# Designing a minibinder for an AcrR family regulator

The target is an AcrR family transcriptional regulator from *Novispirillum itersonii*.

Target sequence: MTLFLEQGFERTSLSDILRHSKGSRSTLYEAFGNKEGLLRAMVREACHRVWDTVDPGADGEDCPGVSATREDLTAFGLHFLRTVMSPGSIAVYRIMAAEGTRFPDIARQFYDEGPKLLTDRLTAVFRRGQAEGLLMDGDARLMAQIFIGTLFSDFHVRRTLGLAPVIEEQEMAYRVGVAVDVFLTGAGRRRGG

Starting binder sequence: MSSSNSFFTEKEKKAAVEFLKELREKAGEADKEKFSKLIEAAKNGDSIAFIAIFEILRYADNN

The predicted pose of the binder on its target:
């Protein structure tokens, strides 16, 4: 409902429209199977959009030197925030929060193809950063989870609840810069001097 | 190569467009332009249209 309301549809008008449109649902469900099939398609697309924007740990791809450097983590963080803070991504998060327990296989798909996949790939980046001397030794998966958590901060929650406006590009860049600085100060390999 | 345009099939896009057109036909004047924008989004496979359709269906099931 939140995305629908953000586009300015009035609830009274919607009630009248829906009262007279029950027959048109059958054509829609022929294409998607049912409402669950529509949700599954939406989740698949949303997760794939995140993947298209971020590839932090691809082996054998055009990512030589992609590791836990300030430059790479900043680029990752900015692309990540642009994607997850978008109105569409926020809307899918809200729907999954409301419907996930009713559709556990779709909730599993959302987690496995979104958050889990992202965490797994960033973990690989951090393990490579440890091997290259860029990061201190330690639990690379926990470091990845902490870094992702600092990118979210409280702003993603406020966006999800409708308590914050769409974030401007300069604000995203500032927040990413702070998150990367905090992470590398705490987790980076120390240098003499 | 990633297709950044759409993961929805032509059948799915067509069904979404027809659903939204029926809603637009029955909509009050204040909402017709909003449905027209969603129709164009659906033609292009933009996920915003499919999210809106899902929210509409969820509202209908709760009322």
């Amino acid at each position: 409902m939140t995305l629908f309301l953000e586009q300015g549809f009035e609830r009274t008008s919607l009630s009248d429209i829906l009262r007279h449109s029950k027959g048109s649902r059958s054509t829609l469900y022929e294409a998607f199977g049912n409402k669950e099939g529509l949700l599954r398609a939406m989740v698949r697309e949303a997760c794939h959009r995140v993947w298209d924007t971020v590839d932090p740990g691809a082996d054998g791809e055009d990512c030589p030197g992609v590791s836990a450097t300030r430059e790479d983590l900043t680029a990752f963080g900015l692309h990540f925030l642009r994607t997850v803070m978008s109105p569409g991504s926020i809307a899918v998060y809200r729907i999954m929060a409301a419907e996930g327990t009713r559709f556990p296989d779709i909730a599993r798909q959302f987690y496995d193809e979104g958050p889990k996949l992202l965490t797994d790939r960033l973990t690989a980046v951090f393990r490579r950063g440890q091997a290259e001397g860029l990061l201190m030794d330690g639990d690379a998966r926990l470091m990845a989870q902490i870094f992702i958590g600092t990118l979210f901060s409280d702003f993603h929650v406020r966006r999800t609840l409708g308590l914050a406006p769409v974030i401007e590009e300069q604000e995203m860049a500032y927040r990413v810069g702070v998150a990367v600085d905090v992470f590398l100060t705490g987790a980076g390999r120390r240098r003499g001097g | 190569m990633s297709s950044s345009n759409s993961f929805f099939t032509e059948k799915e896009k067509k069904a979404a467009v027809e659903f939204l057109k029926e809603l637009r036909e029955k909509a009050g004047e204040a909402d017709k332009e909003k449905f027209s924008k969603l129709i164009e989004a659906a033609k292009n496979g933009d996920s915003i249209a499919f999210i809106a359709i899902f929210e509409i269906l969820r509202y209908a099931d709760n009322n």

All structures and binding outcomes here are computed predictions, not laboratory measurements.

## The helices near target F9 and M42

What does L23H+K34E do to the binder? L23, in helix 1, rests on target I17, while K34, in helix 2, touches target G8 and F9 and hydrogen-bonds to the G8 backbone.

Result: The variant is predicted to be harmless, and the parent sequence stays. H23 adds a hydrogen bond to target S21, but E34 moves to target F4 and helix 2 leaves target F9. These changes may cancel.

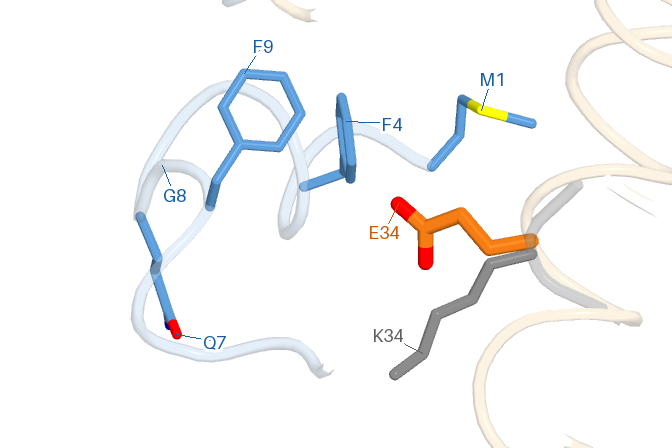
K34E near target F4, G8 and F9, with the old side chain gray, the new one orange and target residues blue. Here and below, any dashes link polar atoms that lie close in one sampled model; only those that persist from model to model count as bonds in the text.

How does E12Q+G45A+I51V fare? E12 in helix 1 touches target F32, loop residue G45 has no steady partner, and I51 in helix 3 meets target L3, M42, G88, A91 and V92.

Result: A predicted gain makes this the parent sequence. Q12 hydrogen-bonds to the target A31 backbone, A45's backbone bonds to target R49, and V51 sits against target M42, A91 and I95. The added hydrogen bonds may help, though no mutation is tested alone.

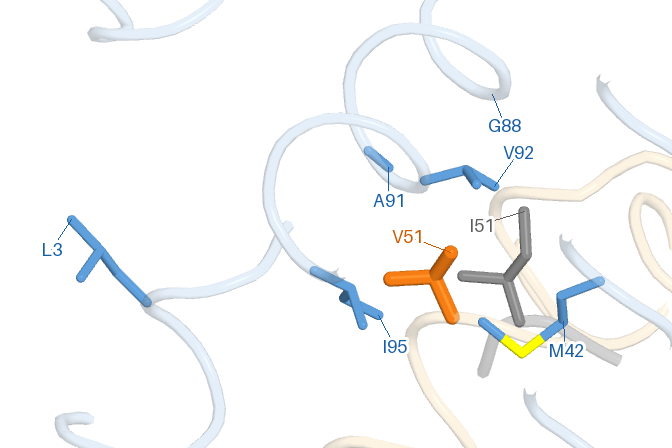
I51V among target L3, M42, A91, V92 and I95.

What about I48A+V51F+I53M, all in helix 3? I48 lies on target P87 and G88, V51 on target M42, A91 and I95, and I53 on target L28.

Result: The variant scores far below the parent sequence. A48 loses its contacts, M53 keeps target L28, and F51 additionally reaches target A46 and V92. Binder F50 leaves target L38, so the new ring may be crowding the helix out of position.

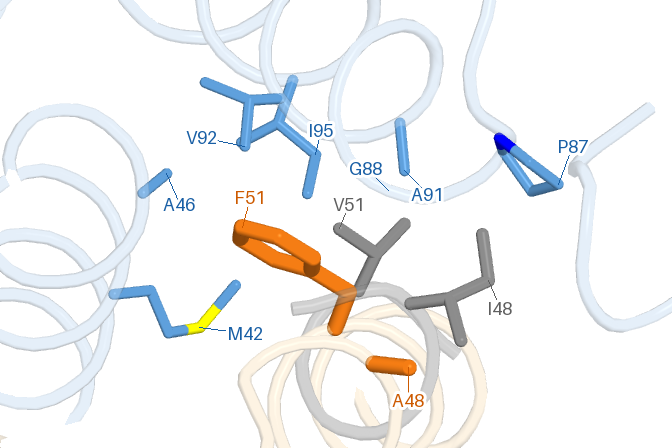
V51F and I48A beside target M42, A46, P87, G88 and V92.

## Helix 1, the N-terminal loop and their neighbors

Where does F19Y+L38H+D61M lead? F19 in helix 1 covers target L18, S24, R25 and L28. L38 in helix 2 has no steady partner in this parent, and D61 in helix 3 forms a salt bridge with target K35.

Result: It is predicted to bind worse. Y19 keeps most of the ring's contacts, and H38 finds target F4. M61 touches target K35 but cannot pair with its charge, a plausible cost.

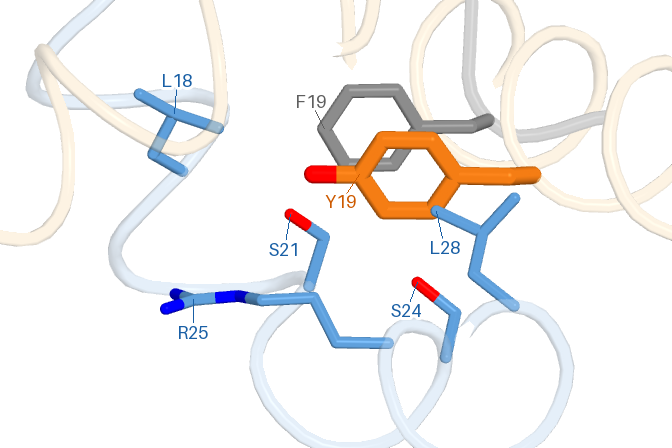
F19Y with target L18, S24, R25 and L28.

What follows from F8L+R58E? F8, in the N-terminal loop, lies against target F32, A41, M42 and E45. R58 in helix 3 pairs with target E99.

Result: There is no clear predicted gain or loss. The smaller L8 retains only target A41 and E45. E58 forms salt bridges with target K35 and R102 but sits near the like charge of target E99, so benefits and costs may balance.

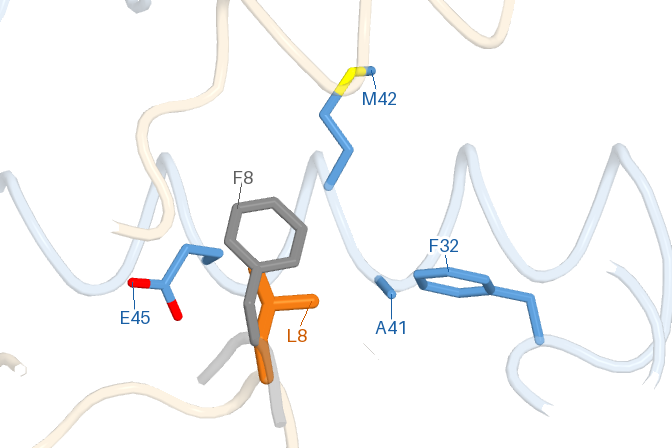
F8L beside target F32, A41, M42 and E45.

How about F7H+S47K+I53Y? Loop residue F7 touches target R44 and H48, with its backbone bonded to target E45. In helix 3, S47 touches target G88 and I53 touches target L28.

Result: The predicted loss is large. The binder shifts: H7 has no steady partner, K47 meets target E45, and Y53 lands on target L5 and F9. Lysine may suit the largely nonpolar surroundings of position 47 poorly, but any of these mutations could drive the movement.

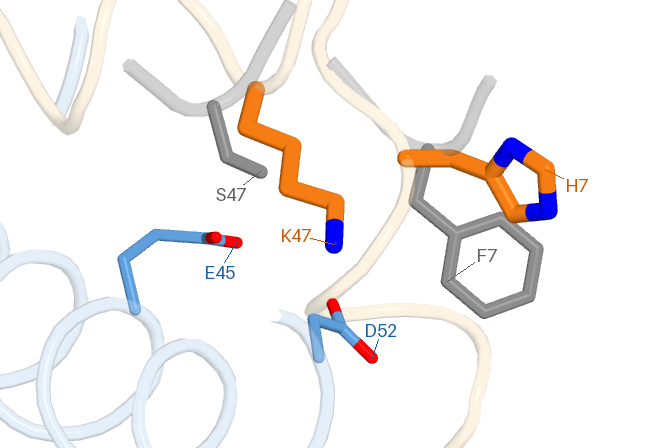
S47K and F7H near target E45 and D52, with the old binder overlaid on the new pose.

What happens with S47L+N63Q? S47 has only target G88 as a partner, and the C-terminal N63 grazes target S15.

Result: This variant is predicted to bind better and becomes the parent sequence. L47 spreads across target M42, E45, A46, G88 and V92, while Q63 still only grazes target S15. Leucine covering a surface that serine could not reach is the likelier explanation, although the mutations arrive together.

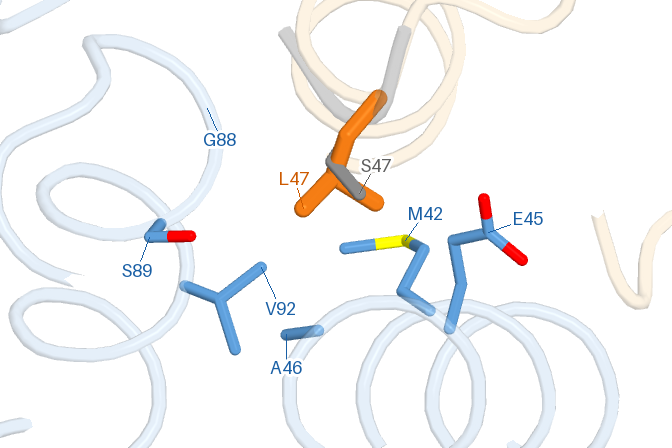
S47L among target M42, E45, A46, G88 and V92.

## Along helices 1 and 3

What does F19Y+A27I+D61E bring? F19 rests on target S24, R25 and L28, loop residue A27 brushes target I17, and D61 pairs with target K35.

Result: The variant scores level with the parent sequence. Y19 hydrogen-bonds to the target S21 backbone, I27 reaches target S13 and I17, and E61 preserves the salt bridge. Tyrosine is tolerated here, which suggests that the earlier loss with F19Y owes more to D61M or L38H.

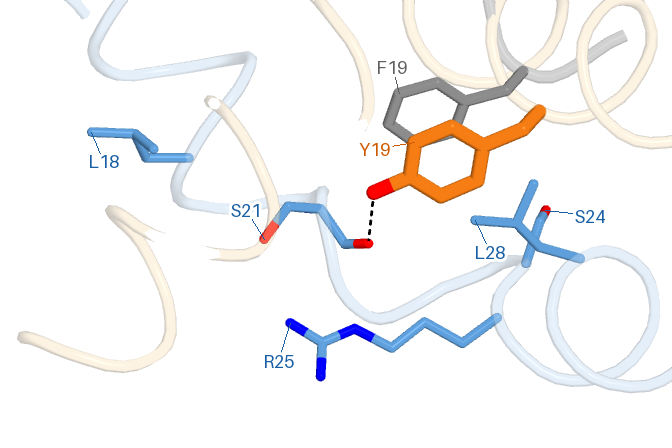
F19Y near target S21, S24, R25 and L28.

And F19A+A27Y+V51A? F19 and A27 have the partners just described, and V51 touches target M42 and A91.

Result: The combination is predicted to be harmless. A19 keeps only target L28, Y27 lies on target I17, and A51 makes only faint contact. Neither 19 nor 51 seems to need bulk, unless Y27 is compensating.

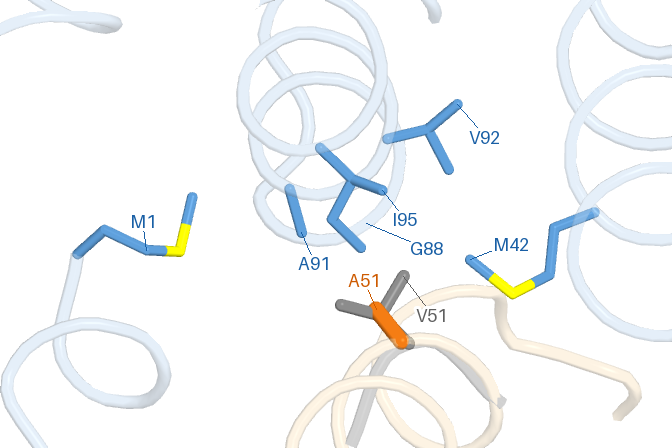
V51A beside target M42, A91 and I95.

How does Q12Y+A52I+E55P compare? Q12 touches target A31 and F32 and bonds to the A31 backbone. In helix 3, A52 touches target F4, while E55 lies on target L3 and F4 and bonds to the F4 backbone.

Result: It is predicted to be very harmful. Y12 reaches target A41 but loses the hydrogen bond, I52 stays on target F4, and P55 merely skims target L5. Proline is the leading suspect, since it disrupts helices and cannot reproduce glutamate's hydrogen bonding.

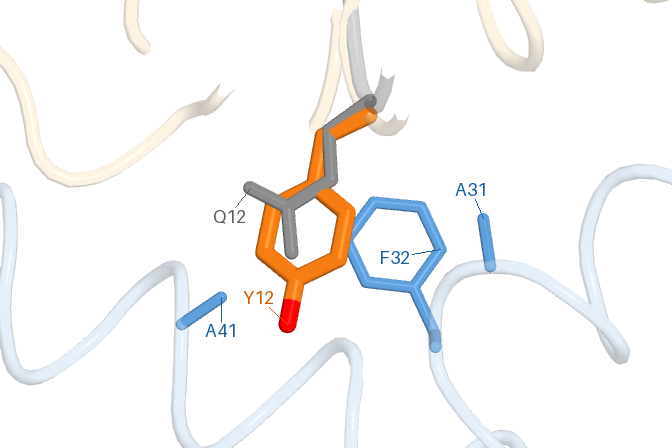
Q12Y against target A31, F32 and A41.

What comes of F19L+I48V+Y59A? F19 covers target S24, R25 and L28, and I48 touches target P87. Y59, late in helix 3, contacts target L5, L14 and L18 and hydrogen-bonds to target S15 and the R11 backbone.

Result: Predicted binding is about unchanged. L19 keeps target S24 and L28, and V48 keeps target P87, but A59 only brushes target R11. The contacts do not explain why losing the tyrosine is tolerated.

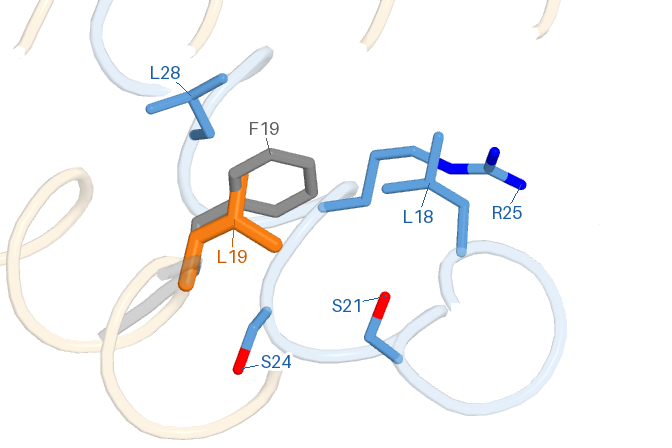
F19L near target S24, R25 and L28.

Where does E22H+F50M+A60M stand? E22 in helix 1 touches target S21 and hydrogen-bonds to target S24. In helix 3, F50 meets target F32, L38 and M42, and A60 meets target L18.

Result: It scores about the same as the parent sequence. H22 loses the hydrogen bonds and M50 keeps only target M42, while M60 extends across target L18, S21, K22 and R25. That extra coverage may offset the losses.

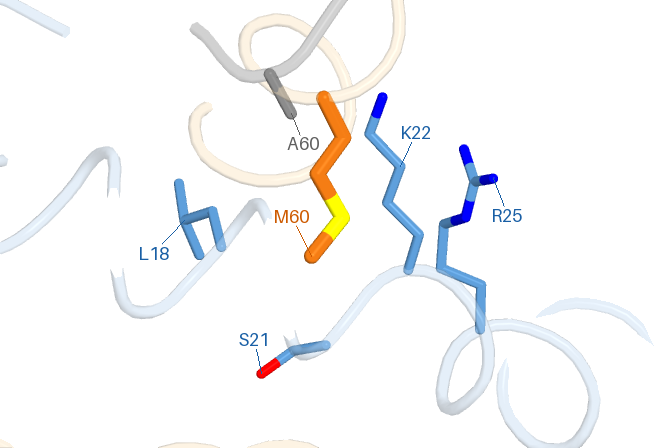
A60M with target L18, S21, K22 and R25.

## Around target K35 and the interface rim

What is the effect of F7L+F54Y+R58E? F7 rests on target R44 and H48. F54, midway along helix 3, contacts target K35, L38, L39, M42 and I95, and R58 pairs with target E99.

Result: The variant is predicted to be helpful and becomes the parent sequence. L7 and Y54 keep their predecessors' partners, while E58 forms a salt bridge with target K35. That pairing may contribute, but R58E brought no net gain alongside F8L, so it cannot take sole credit.

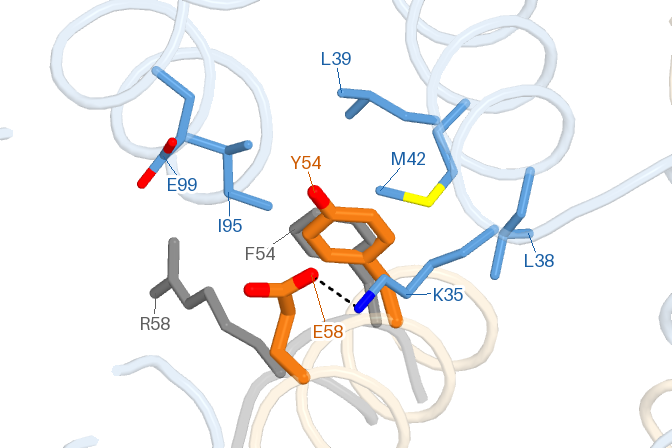
F54Y and R58E among target K35, L38, L39, M42, I95 and E99.

What about E22A+I48K? E22 now only skims target S21, G23 and S24, and I48 lies on target P87 and G88.

Result: The pair is predicted to be harmless. A22 brushes target S24, and K48 makes faint contact with target L3 and G88. Both positions appear peripheral enough to accept quite different chemistry.

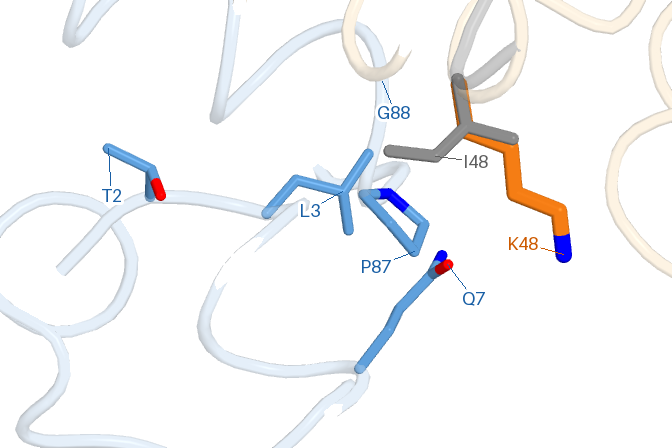
I48K near target L3, P87 and G88.

How does S6G+F8S+E22H turn out? In the N-terminal loop, S6 hydrogen-bonds to target E45 and F8 lies on target F32, A41 and E45. E22 has only its faint contacts.

Result: This is a predicted loss. G6 and S8 have no steady partners, binder L7 lets go of target E45 and H48, and H22 touches target S24. Since E22H was tolerated in an earlier variant, the loosened loop is the likelier cause.

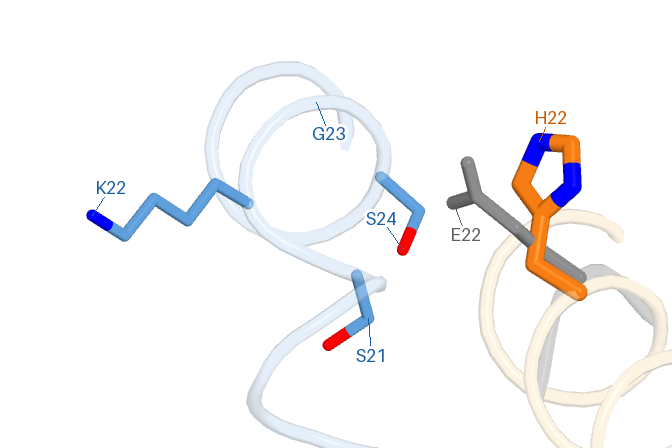
E22H beside target S21, G23 and S24.

## What this target wants

The best design carries F7L+E12Q+G45A+S47L+I51V+F54Y+R58E+N63Q. It is predicted to bind far better than the starting design, with a confidently modelled interface.

Final binder sequence: MSSSNSLFTEKQKKAAVEFLKELREKAGEADKEKFSKLIEAAKNADLIAFVAIYEILEYADNQ

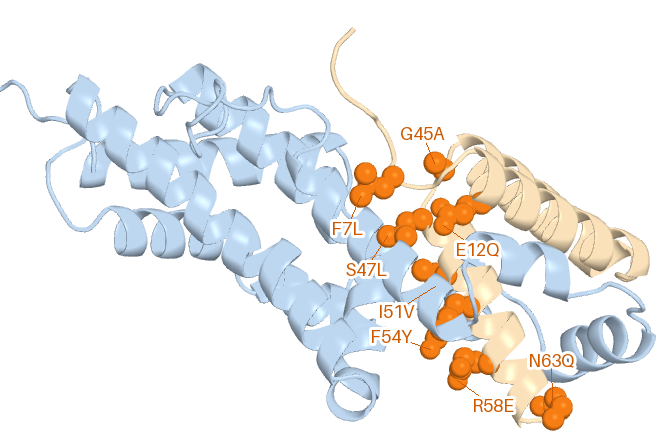
The whole final complex, with the target pale blue, the binder pale orange and side chains that differ from the start shown as orange spheres.

The predictions favor a binder whose helix 3 covers the nonpolar surface around target M42, with leucine at 47, a modest side chain at 51 and an aromatic ring at 54. Around this they favor glutamate at 55 bonding to the target's N-terminal backbone, acidic residues at 58 and 61 facing target K35, and glutamine at 12 bonding to target A31. The binder's N-terminal loop fares best with serine at 6 and hydrophobic residues at 7 and 8, next to target E45. Binder positions 19, 22, 27 and 48 appear permissive.

The predictions argue against proline at 55, lysine at 47, rings at 51 or 53, removing the charge at 61, and stripping the loop's side chains. Each appears only in combination with other mutations, so these cautions are inferences.